# Substitutions in a nanobody against a DUF2845 domain-containing protein

The target is a DUF2845 domain-containing protein.

Target sequence: MNLRALLCLPLLLALGNAQASSTLRCNSNLISLDDTTNEVLDKCGEPISRTDLGFKEVVDEYYRRNEVRVEEWVYGPRNGMYQFLRFEGNRLRNIDSKRGN

Starting nanobody sequence: QVQLQESGGGLVQPGGSLRLSCAASGFTDEIKSMSWVRQAPGEGREWVSYILDSTGSKYYARSVKGRFTIARDNVKNTLYLLMDSLKSDDTAVYYCARGENGILALAFMDHWGQGTQVTVSS

This is the structural model for those sequences.
């Protein structure tokens, strides 16, 4: 039994937001953080849901306040797993996975 | 035993302010993402605001833009929602909820508080 593999799995789950997966395989395609919404749609197809999560305030290098639109896309279930993609300003910023019921 | 407990709701006139609190207890691991979700009478639940612990970024539904502020006290493990310029449309039960790894889909929230009532009426 591989104890090191078990320890790595809980650590990854504990750090999901900061160290969530940087890639996701969709059939024969691979998506990565910073991919656009159109790239993800082209590679992974339509999600089962899209949710408008409003906006995030950001400050640019000139200390000006800007807003970015935030969306969450959900894919799955595939083998009981769901994938949750968060887009900020049309860019993929986070990939999380969770087993459904 | 994990518990989330909201407080600070009440009756307020339009234009008024309230501060909601959500105290988290019983966690064996740190809470990494917390949301405020509200449910108006006869309606579905509406996501309101979220704070992402890894970056400190704050997120808001457009319906509350410029009126609500989310804040977190990591020492007290308490989440706040500062509500200003309240309108009748803000009348709802307000819940705090935790999503695993920052997941914001409401069906996948794994911990919910019991809610606190906010009523805005003249």
């Amino acid at each position: 039994m591989n104890l090191r593999a078990l320890l790595c799995l809980p650590l990854l789950l504990a750090l999901g937001n900061a160290q969530a997966s940087s890639t996701l395989r969709c059939n024969s395609n691979l998506i990565s953080l910073d991919d656009t919404t159109n790239e993800v749609l082209d590679k992974c197809g339509e999600p089962i849901s899209r949710t408008d999560l409003g906006f995030k305030e950001v400050v640019d290098e000139y200390y000006r306040r800007n807003e970015v639109r935030v969306e969450e896309w959900v894919y799955g279930p595939r083998n009981g797993m769901y994938q949750f993609l968060r887009f900020e300003g049309n860019r993929l910023r986070n990939i999380d996975s969770k087993r459904g019921n | 035993q994990v518990q989330l407990q909201e407080s600070g709701g009440g009756l307020v006139q339009p234009g008024g302010s309230l501060r909601l609190s959500c105290a988290a207890s019983g966690f064996t691991d740190e809470i990494k993402s917390m949301s405020w979700v509200r449910q108006a009478p006869g309606e579905g639940r509406e996501w309101v605001s979220y704070i992402l612990d890894s970056t400190g970024s704050k997120y808001y539904a457009r319906s509350v833009k410029g009126r609500f502020t989310i804040a977190r006290d990591n020492v007290k493990n308490t989440l706040y929602l500062l509500m200003d310029s309240l309108k009748s449309d803000d009348t709802a039960v307000y819940y705090c909820a935790r999503g695993e790894n920052g997941i914001l889909a409401l069906a996948f929230m794994d911990h919910w508080g019991q809610g606190t009532q906010v009523t805005v009426s003249s």

All structures and binding effects described here are computed predictions, not laboratory measurements.

## Ser33 to Asp, Tyr59 to Arg, Leu104 to Arg and Phe108 to Tyr

The starting nanobody is the first running best. Its Tyr59 touches target Lys56, Val70 and Glu88; Leu104 touches target Leu53 and Glu72; and Phe108 touches target Tyr82, Phe84 and Lys98. Ser33 has no stable partner.

If this mutant is tested, it should come out far behind the running best. No reliable binding arrangement emerges, and no single substitution can be blamed. Like any mutant that fails to improve the prediction, it is discarded.

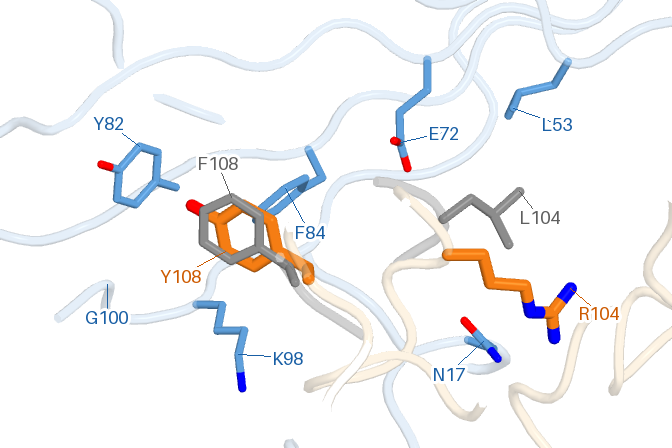
Phe108 to Tyr and Leu104 to Arg, overlaid on the earlier pose, with old side chains gray, new ones orange, and target residues including Leu53 and Phe84 blue. Dashes in these pictures mark polar contacts in a single prediction; the discussion ignores those that don't recur across predictions.

## Ser54 to Gly

Binder Ser54, in CDR2, makes no lasting target contact. Once it becomes Gly, the binder is expected to grip about as tightly as the running best. Glycine finds no partner either, which probably explains the indifference. Serine stays.

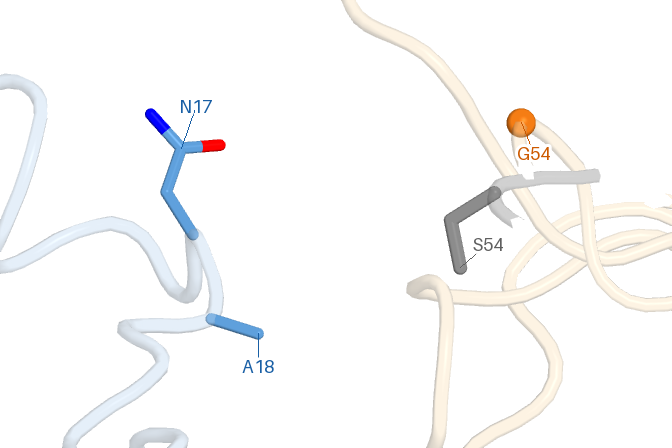
Ser54 to Gly, with target Asn17 and Ala18.

## Tyr59 to Trp

Binder Tyr59, in CDR2, rests against target Lys56 and Val70 and hydrogen-bonds to target Glu88. With Trp, the predicted interaction loses strength against the running best. Tryptophan keeps the packing and reaches target Arg86, but the hydrogen bond disappears, suggesting that tyrosine's hydroxyl matters more than extra ring surface.

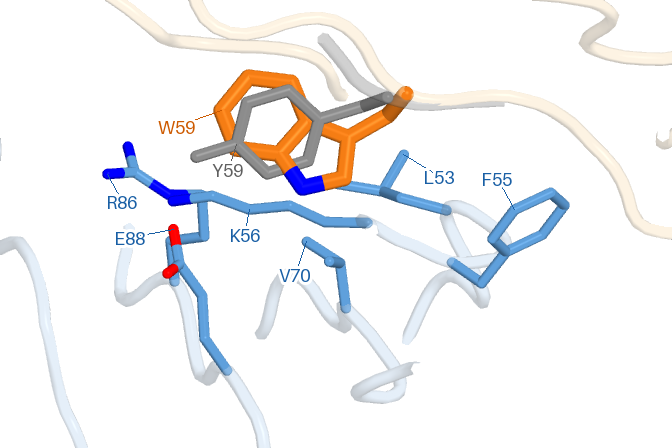
Tyr59 to Trp, with target Lys56, Val70, Arg86 and Glu88.

## Gly102 to His

Binder Gly102, in CDR3, has no consistent contact with the target. Grafting His onto the running best here improves its predicted grip.

Histidine lies against target Asn94, and its backbone hydrogen-bonds to target Asp96. Neighbouring binder Asn101 also gains packing against target Ala18 and Asp96 and a hydrogen bond to the latter. Replacing flexible glycine may steady the loop while adding surface. His102 is carried forward in the new running best.

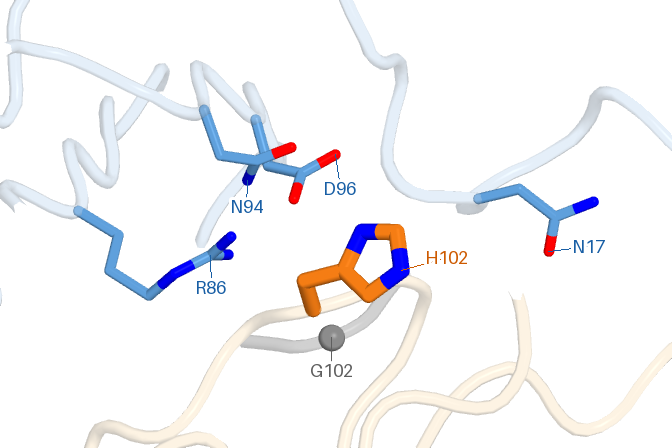
Gly102 to His, with target Asn94 and Asp96.

## Phe108 to Tyr

Binder Phe108, in CDR3, meets the rings of target Tyr82 and Phe84. The Tyr mutant is predicted to bind less tightly than the running best. Tyrosine touches target Phe84 and Lys98 but leaves Tyr82, and binder Asn101 loses its hydrogen bond to target Asp96. Accommodating the hydroxyl may shift the ring and disturb the loop.

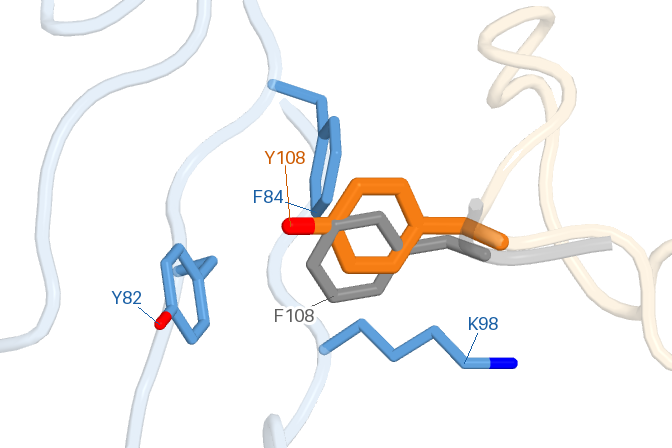
Phe108 to Tyr, with target Tyr82, Phe84 and Lys98.

## Ala105 to Leu

Consider Ala105 to Leu in CDR3, where alanine touches target Phe84 and hydrogen-bonds through its backbone to target Glu72. Relative to the running best, predicted affinity is sharply lowered.

Leucine still touches target Phe84, but the backbone bond is gone, and binder Glu100 and Asn101 lose packing at target Asn17 and Ala18. With these particular neighbours, the larger side chain seems to displace CDR3.

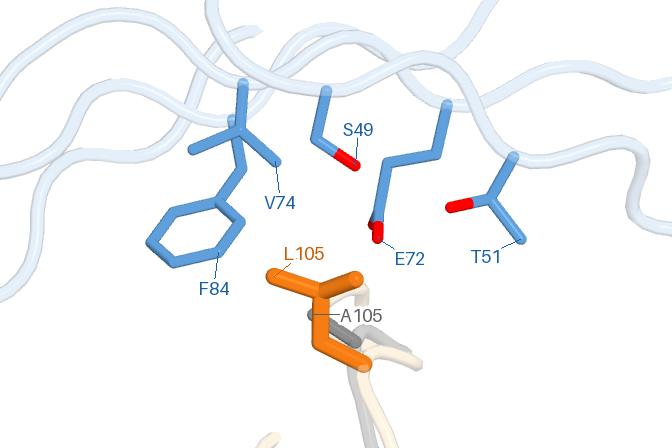
Ala105 to Leu, with target Thr51, Glu72 and Phe84.

## Tyr59 to Trp alongside His102

Binder Tyr59 now lies against target Lys56, Val70 and Glu88, still hydrogen-bonding to the last. If Trp is tested in this background, it should come out far behind the running best.

The ring again trades target Glu88 for Arg86. Binder Lys58 also loses its backbone bond to target Glu57, so the bulkier ring may additionally disturb the pairing of the two backbones.

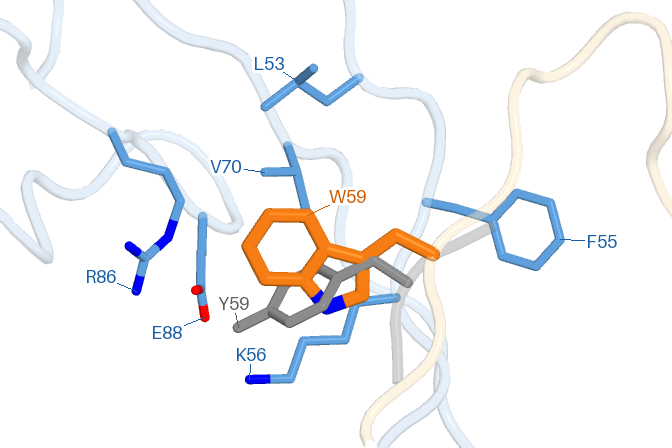
Tyr59 to Trp, with target Lys56, Val70, Arg86 and Glu88.

## Glu100 to Asn

Binder Glu100, in CDR3, forms a salt bridge with target Lys98, touches target Asn17 and Ala18, and hydrogen-bonds to that alanine's backbone. Once it becomes Asn, the binder is expected to grip more loosely than the running best.

Neutral asparagine holds no stable contact, and hydrogen bonds from binder Asn101 to target Asp96 and from binder Ala105 to target Glu72 vanish. The negative charge probably helps anchor the loop.

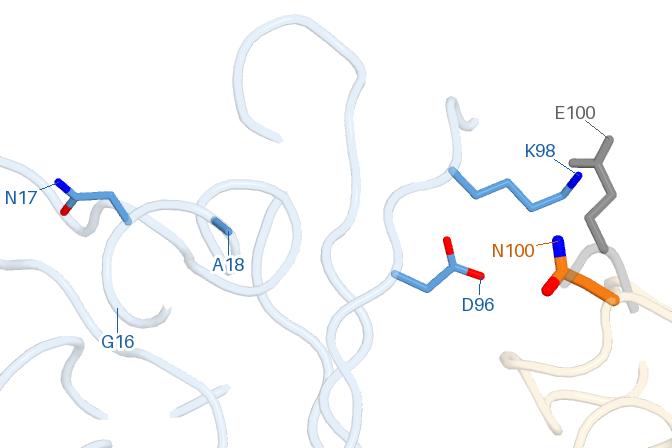
Glu100 to Asn, with target Asn17, Ala18 and Lys98.

## Leu104 to Tyr

Binder Leu104, in CDR3, sits against target Leu53, with its backbone bonded to target Glu72. The Tyr mutant's predicted interaction loses much strength against the running best. The nanobody can no longer be placed with confidence, so its contacts are unknown. A rigid ring with a polar tip may fit poorly here.

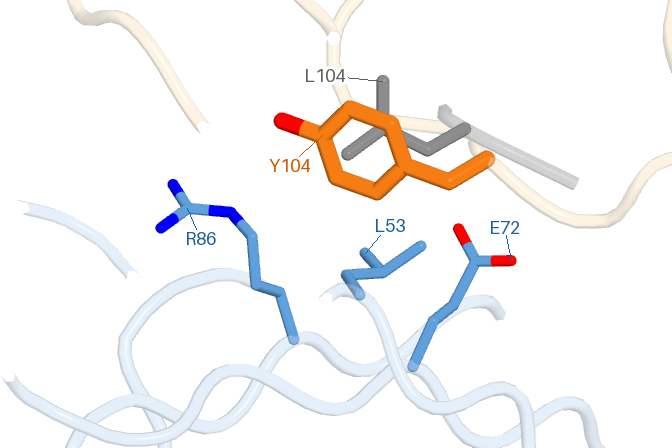
Leu104 to Tyr, with target Leu53, Glu72 and Arg86.

## Asn101 to Tyr

Binder Asn101 touches and hydrogen-bonds to both target Ala18 and Asp96. Grafting Tyr onto the running best here loosens its predicted grip. Tyrosine preserves these contacts except the hydrogen bond to Asp96, while binder Tyr59 and Glu100 lose some packing. The compact amide seems better placed to bond with the target's carboxylate.

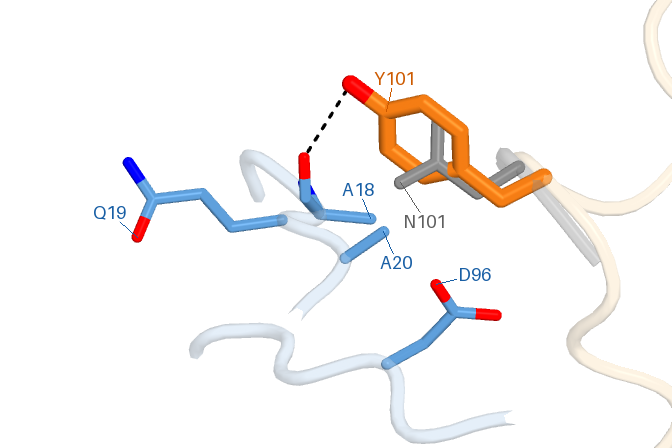
Asn101 to Tyr, with target Ala18 and Asp96.

## Lys58 to Tyr, Asn101 to Trp, Ile103 to Val and Leu104 to Tyr

Binder Lys58 pairs backbones with target Glu57, and Ile103 touches target Phe84, Asp96 and Lys98. Asn101 holds target Ala18 and Asp96, and Leu104 holds target Leu53 and Glu72.

This mutant is predicted to bind far less tightly than the running best. It yields no dependable complex. Leu104 to Tyr did the same alone and may be sufficient, but the other effects cannot be separated.

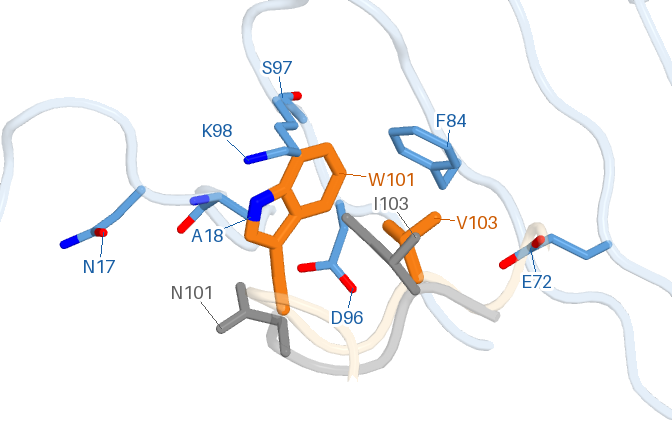
Asn101 to Trp and Ile103 to Val, overlaid on the earlier pose, with target Ala18, Phe84 and Asp96.

## Leu52 to Val, Glu100 to Leu, Leu104 to Phe and Ala105 to Gln

Consider these substitutions together. Binder Leu52 only grazes target Arg86, Glu100 pairs with target Lys98, and Leu104 and Ala105 touch target Leu53 and Phe84, respectively. Relative to the running best, predicted affinity is greatly lowered.

Phe104 adds target Arg86, and Gln105 hydrogen-bonds to target Thr51 and Glu72. However, Val52 has no stable partner, and Leu100 merely brushes the target. The lost salt bridge may contribute to a decline that the added contacts do not prevent.

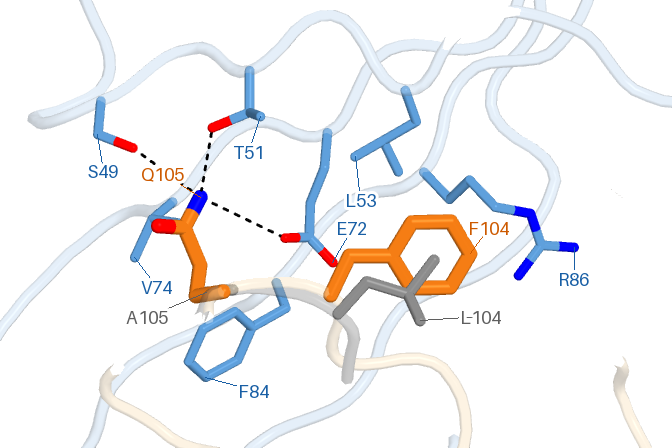
Ala105 to Gln and Leu104 to Phe, with target Thr51, Leu53, Glu72 and Arg86.

## Lys58 to Leu, Glu100 to Asp, Leu104 to Met and Leu106 to Pro

Binder Lys58, Glu100 and Leu104 engage target Glu57, Lys98 and Leu53, respectively, while Leu106 has no regular partner. If this mutant is tested, it should come out behind the running best.

Leu58 and Met104 preserve the old contacts, but neither Asp100 nor Pro106 holds the target, whose Lys98 pairs with binder Asp110 instead. Binder Asn101 lets go of target Asp96. The combination may reshape CDR3, perhaps through proline's constrained backbone, although no cause is isolated.

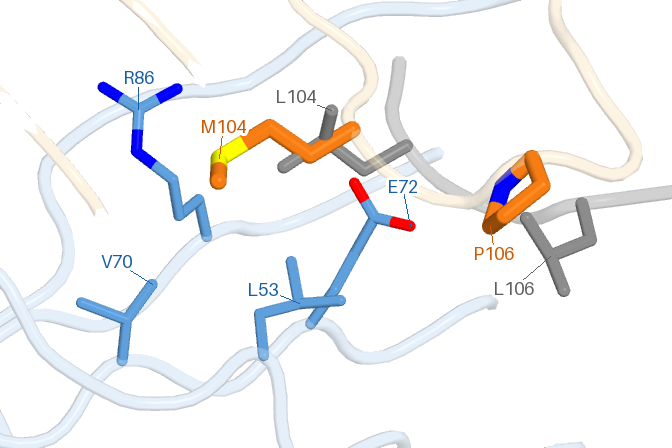
Leu104 to Met and Leu106 to Pro, with target Leu53 and Glu72.

## Glu100 to Leu

Binder Glu100 links target Asn17, Ala18 and Lys98. Once it alone becomes Leu, the binder is expected to grip more loosely than the running best. Leucine only skims target Lys98, and binder Asn101 loses packing against target Ala18 and Asp96. Hydrophobic bulk apparently cannot replace the charge pair.

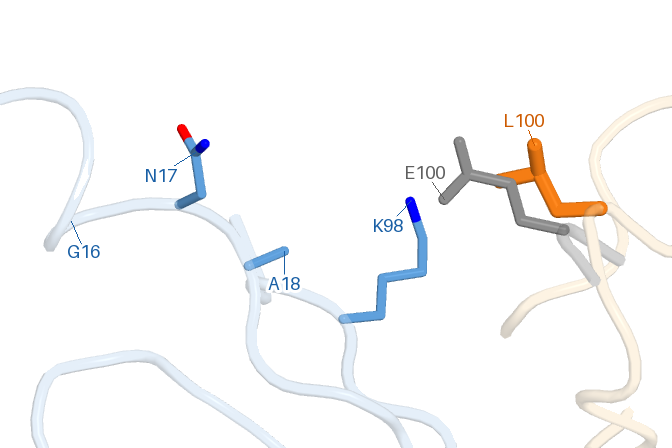
Glu100 to Leu, with target Asn17, Ala18 and Lys98.

## Ile103 to Arg

Binder Ile103 nestles against target Phe84, Asp96 and Lys98. With Arg, the predicted interaction loses strength against the running best. Arginine forms a salt bridge with target Asp96 but abandons the other partners, and binder Tyr59 and Glu100 lose packing. The new charge pair seems not to repay the lost nonpolar contact.

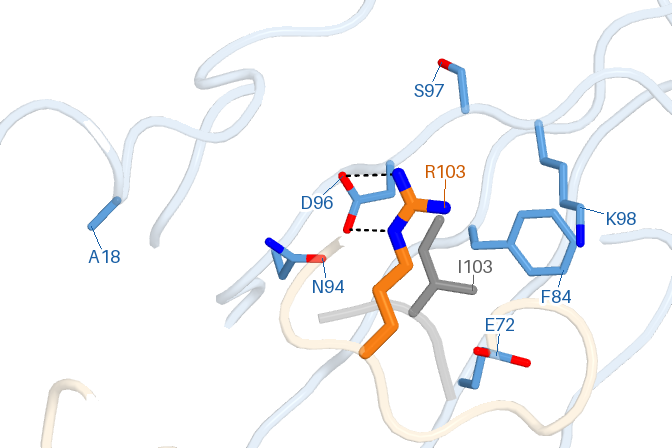
Ile103 to Arg, with target Phe84, Asp96 and Lys98.

## Ile103 to Val

This substitution trims one carbon from the same binder side chain, which spans target Phe84, Asp96 and Lys98. Grafting it onto the running best greatly loosens the predicted grip. Valine reaches only target Phe84, and binder Asn101 loses its hydrogen bond to target Asp96. Isoleucine's extra reach may help seat the surrounding loop.

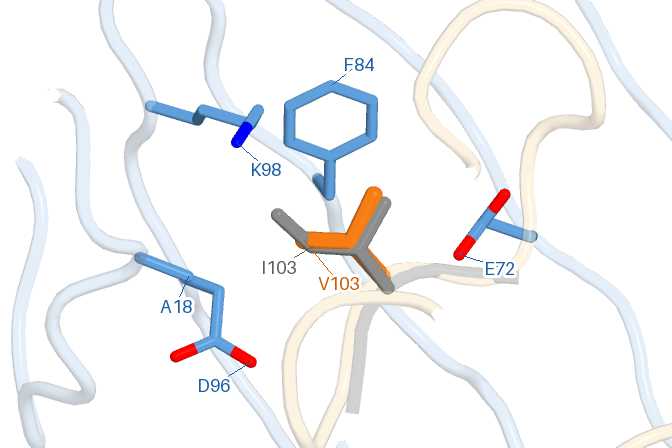
Ile103 to Val, with target Phe84, Asp96 and Lys98.

## Leu52 to Arg, Tyr59 to Gln, Glu100 to Tyr and Leu104 to Val

Binder Leu52 brushes target Arg86, while Tyr59, Glu100 and Leu104 engage target Glu88, Lys98 and Leu53, respectively. This mutant is predicted to bind far less tightly than the running best. No convincing docked arrangement appears. Changing several anchors together is a plausible cause, but there are no contacts to confirm it.

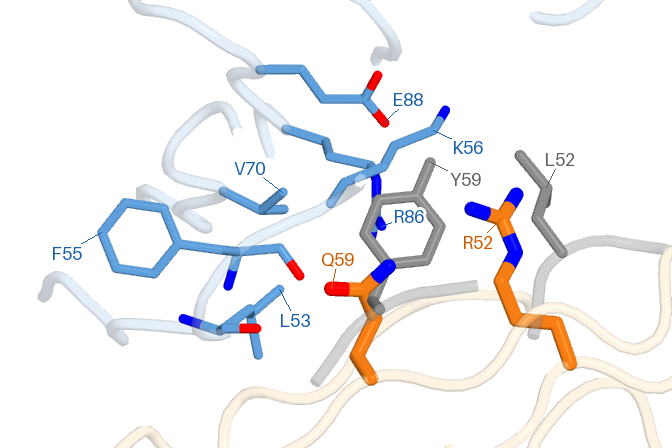
Tyr59 to Gln and Leu52 to Arg, with target Lys56, Arg86 and Glu88.

## Asp53 to Ser, Glu100 to Asp, Leu104 to Met and Ala105 to Leu

Consider this combination. Binder Asp53, in CDR2, has no stable partner. Glu100 holds target Asn17, Ala18 and Lys98, while Leu104 and Ala105 touch target Leu53 and Phe84, respectively. Relative to the running best, predicted affinity is raised, and all four substitutions are kept.

Ser53 makes no lasting contact, and Asp100 retains glutamate's partners. Met104 adds target Val70 and Arg86, Leu105 adds packing against target Thr51 and Glu72, and both keep their backbone bonds to Glu72. Binder His102 gains hydrogen bonds to target Arg86 and Asn94, although Ile103 leaves target Lys98 and Phe108 leaves target Tyr82.

Leu105 fared badly alone, and Asp100 and Met104 appeared in a mutant predicted to be weaker. Flexible methionine and the shorter acid may let the loop accommodate leucine, but the credit belongs to the set.

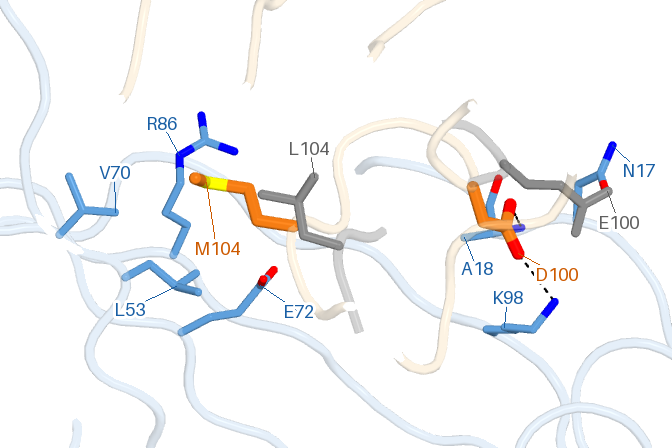
Glu100 to Asp and Leu104 to Met, with the old binder overlaid on the new pose beside target Ala18, Leu53, Arg86 and Lys98.

## The resulting design and what the target wants

The best design overall carries Asp53 to Ser, Glu100 to Asp, Gly102 to His, Leu104 to Met and Ala105 to Leu. It is predicted to bind far better than the starting nanobody, through a confidently modelled interface.

Final sequence: QVQLQESGGGLVQPGGSLRLSCAASGFTDEIKSMSWVRQAPGEGREWVSYILSSTGSKYYARSVKGRFTIARDNVKNTLYLLMDSLKSDDTAVYYCARGDNHIMLLAFMDHWGQGTQVTVSS

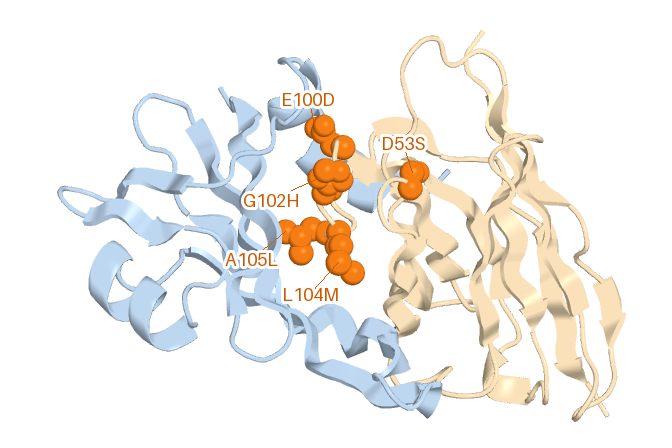
The final complex, with the target pale blue, the binder pale orange, and side chains that differ from the start as orange spheres.

The predictions favor a binder that pairs its backbone at positions 58 and 60 with target Glu57 and Phe55, with Tyr59 between them bonding to target Glu88. Framework residues, never varied here, add support: Trp47 touches target Leu53, and Arg62 and Lys65 form salt bridges with target Asp52 and Glu67.

In CDR3, they favor an acid at 100 for target Lys98, asparagine at 101 for target Asp96, and histidine at 102 for target Asn94. Binder Ile103 and Phe108 supply nonpolar surface for target Phe84. Positions 104 and 105 suit nonaromatic, hydrophobic side chains that leave their backbones bonded to target Glu72: Leu with Ala, or Met with Leu in the final combination.

The predictions disfavor Trp at 59, neutral residues at 100, Tyr at 101, 104 or 108, and Val or Arg at 103. They also disfavor Leu at 105 introduced alone, so substitutions in this loop are best judged together with their neighbours.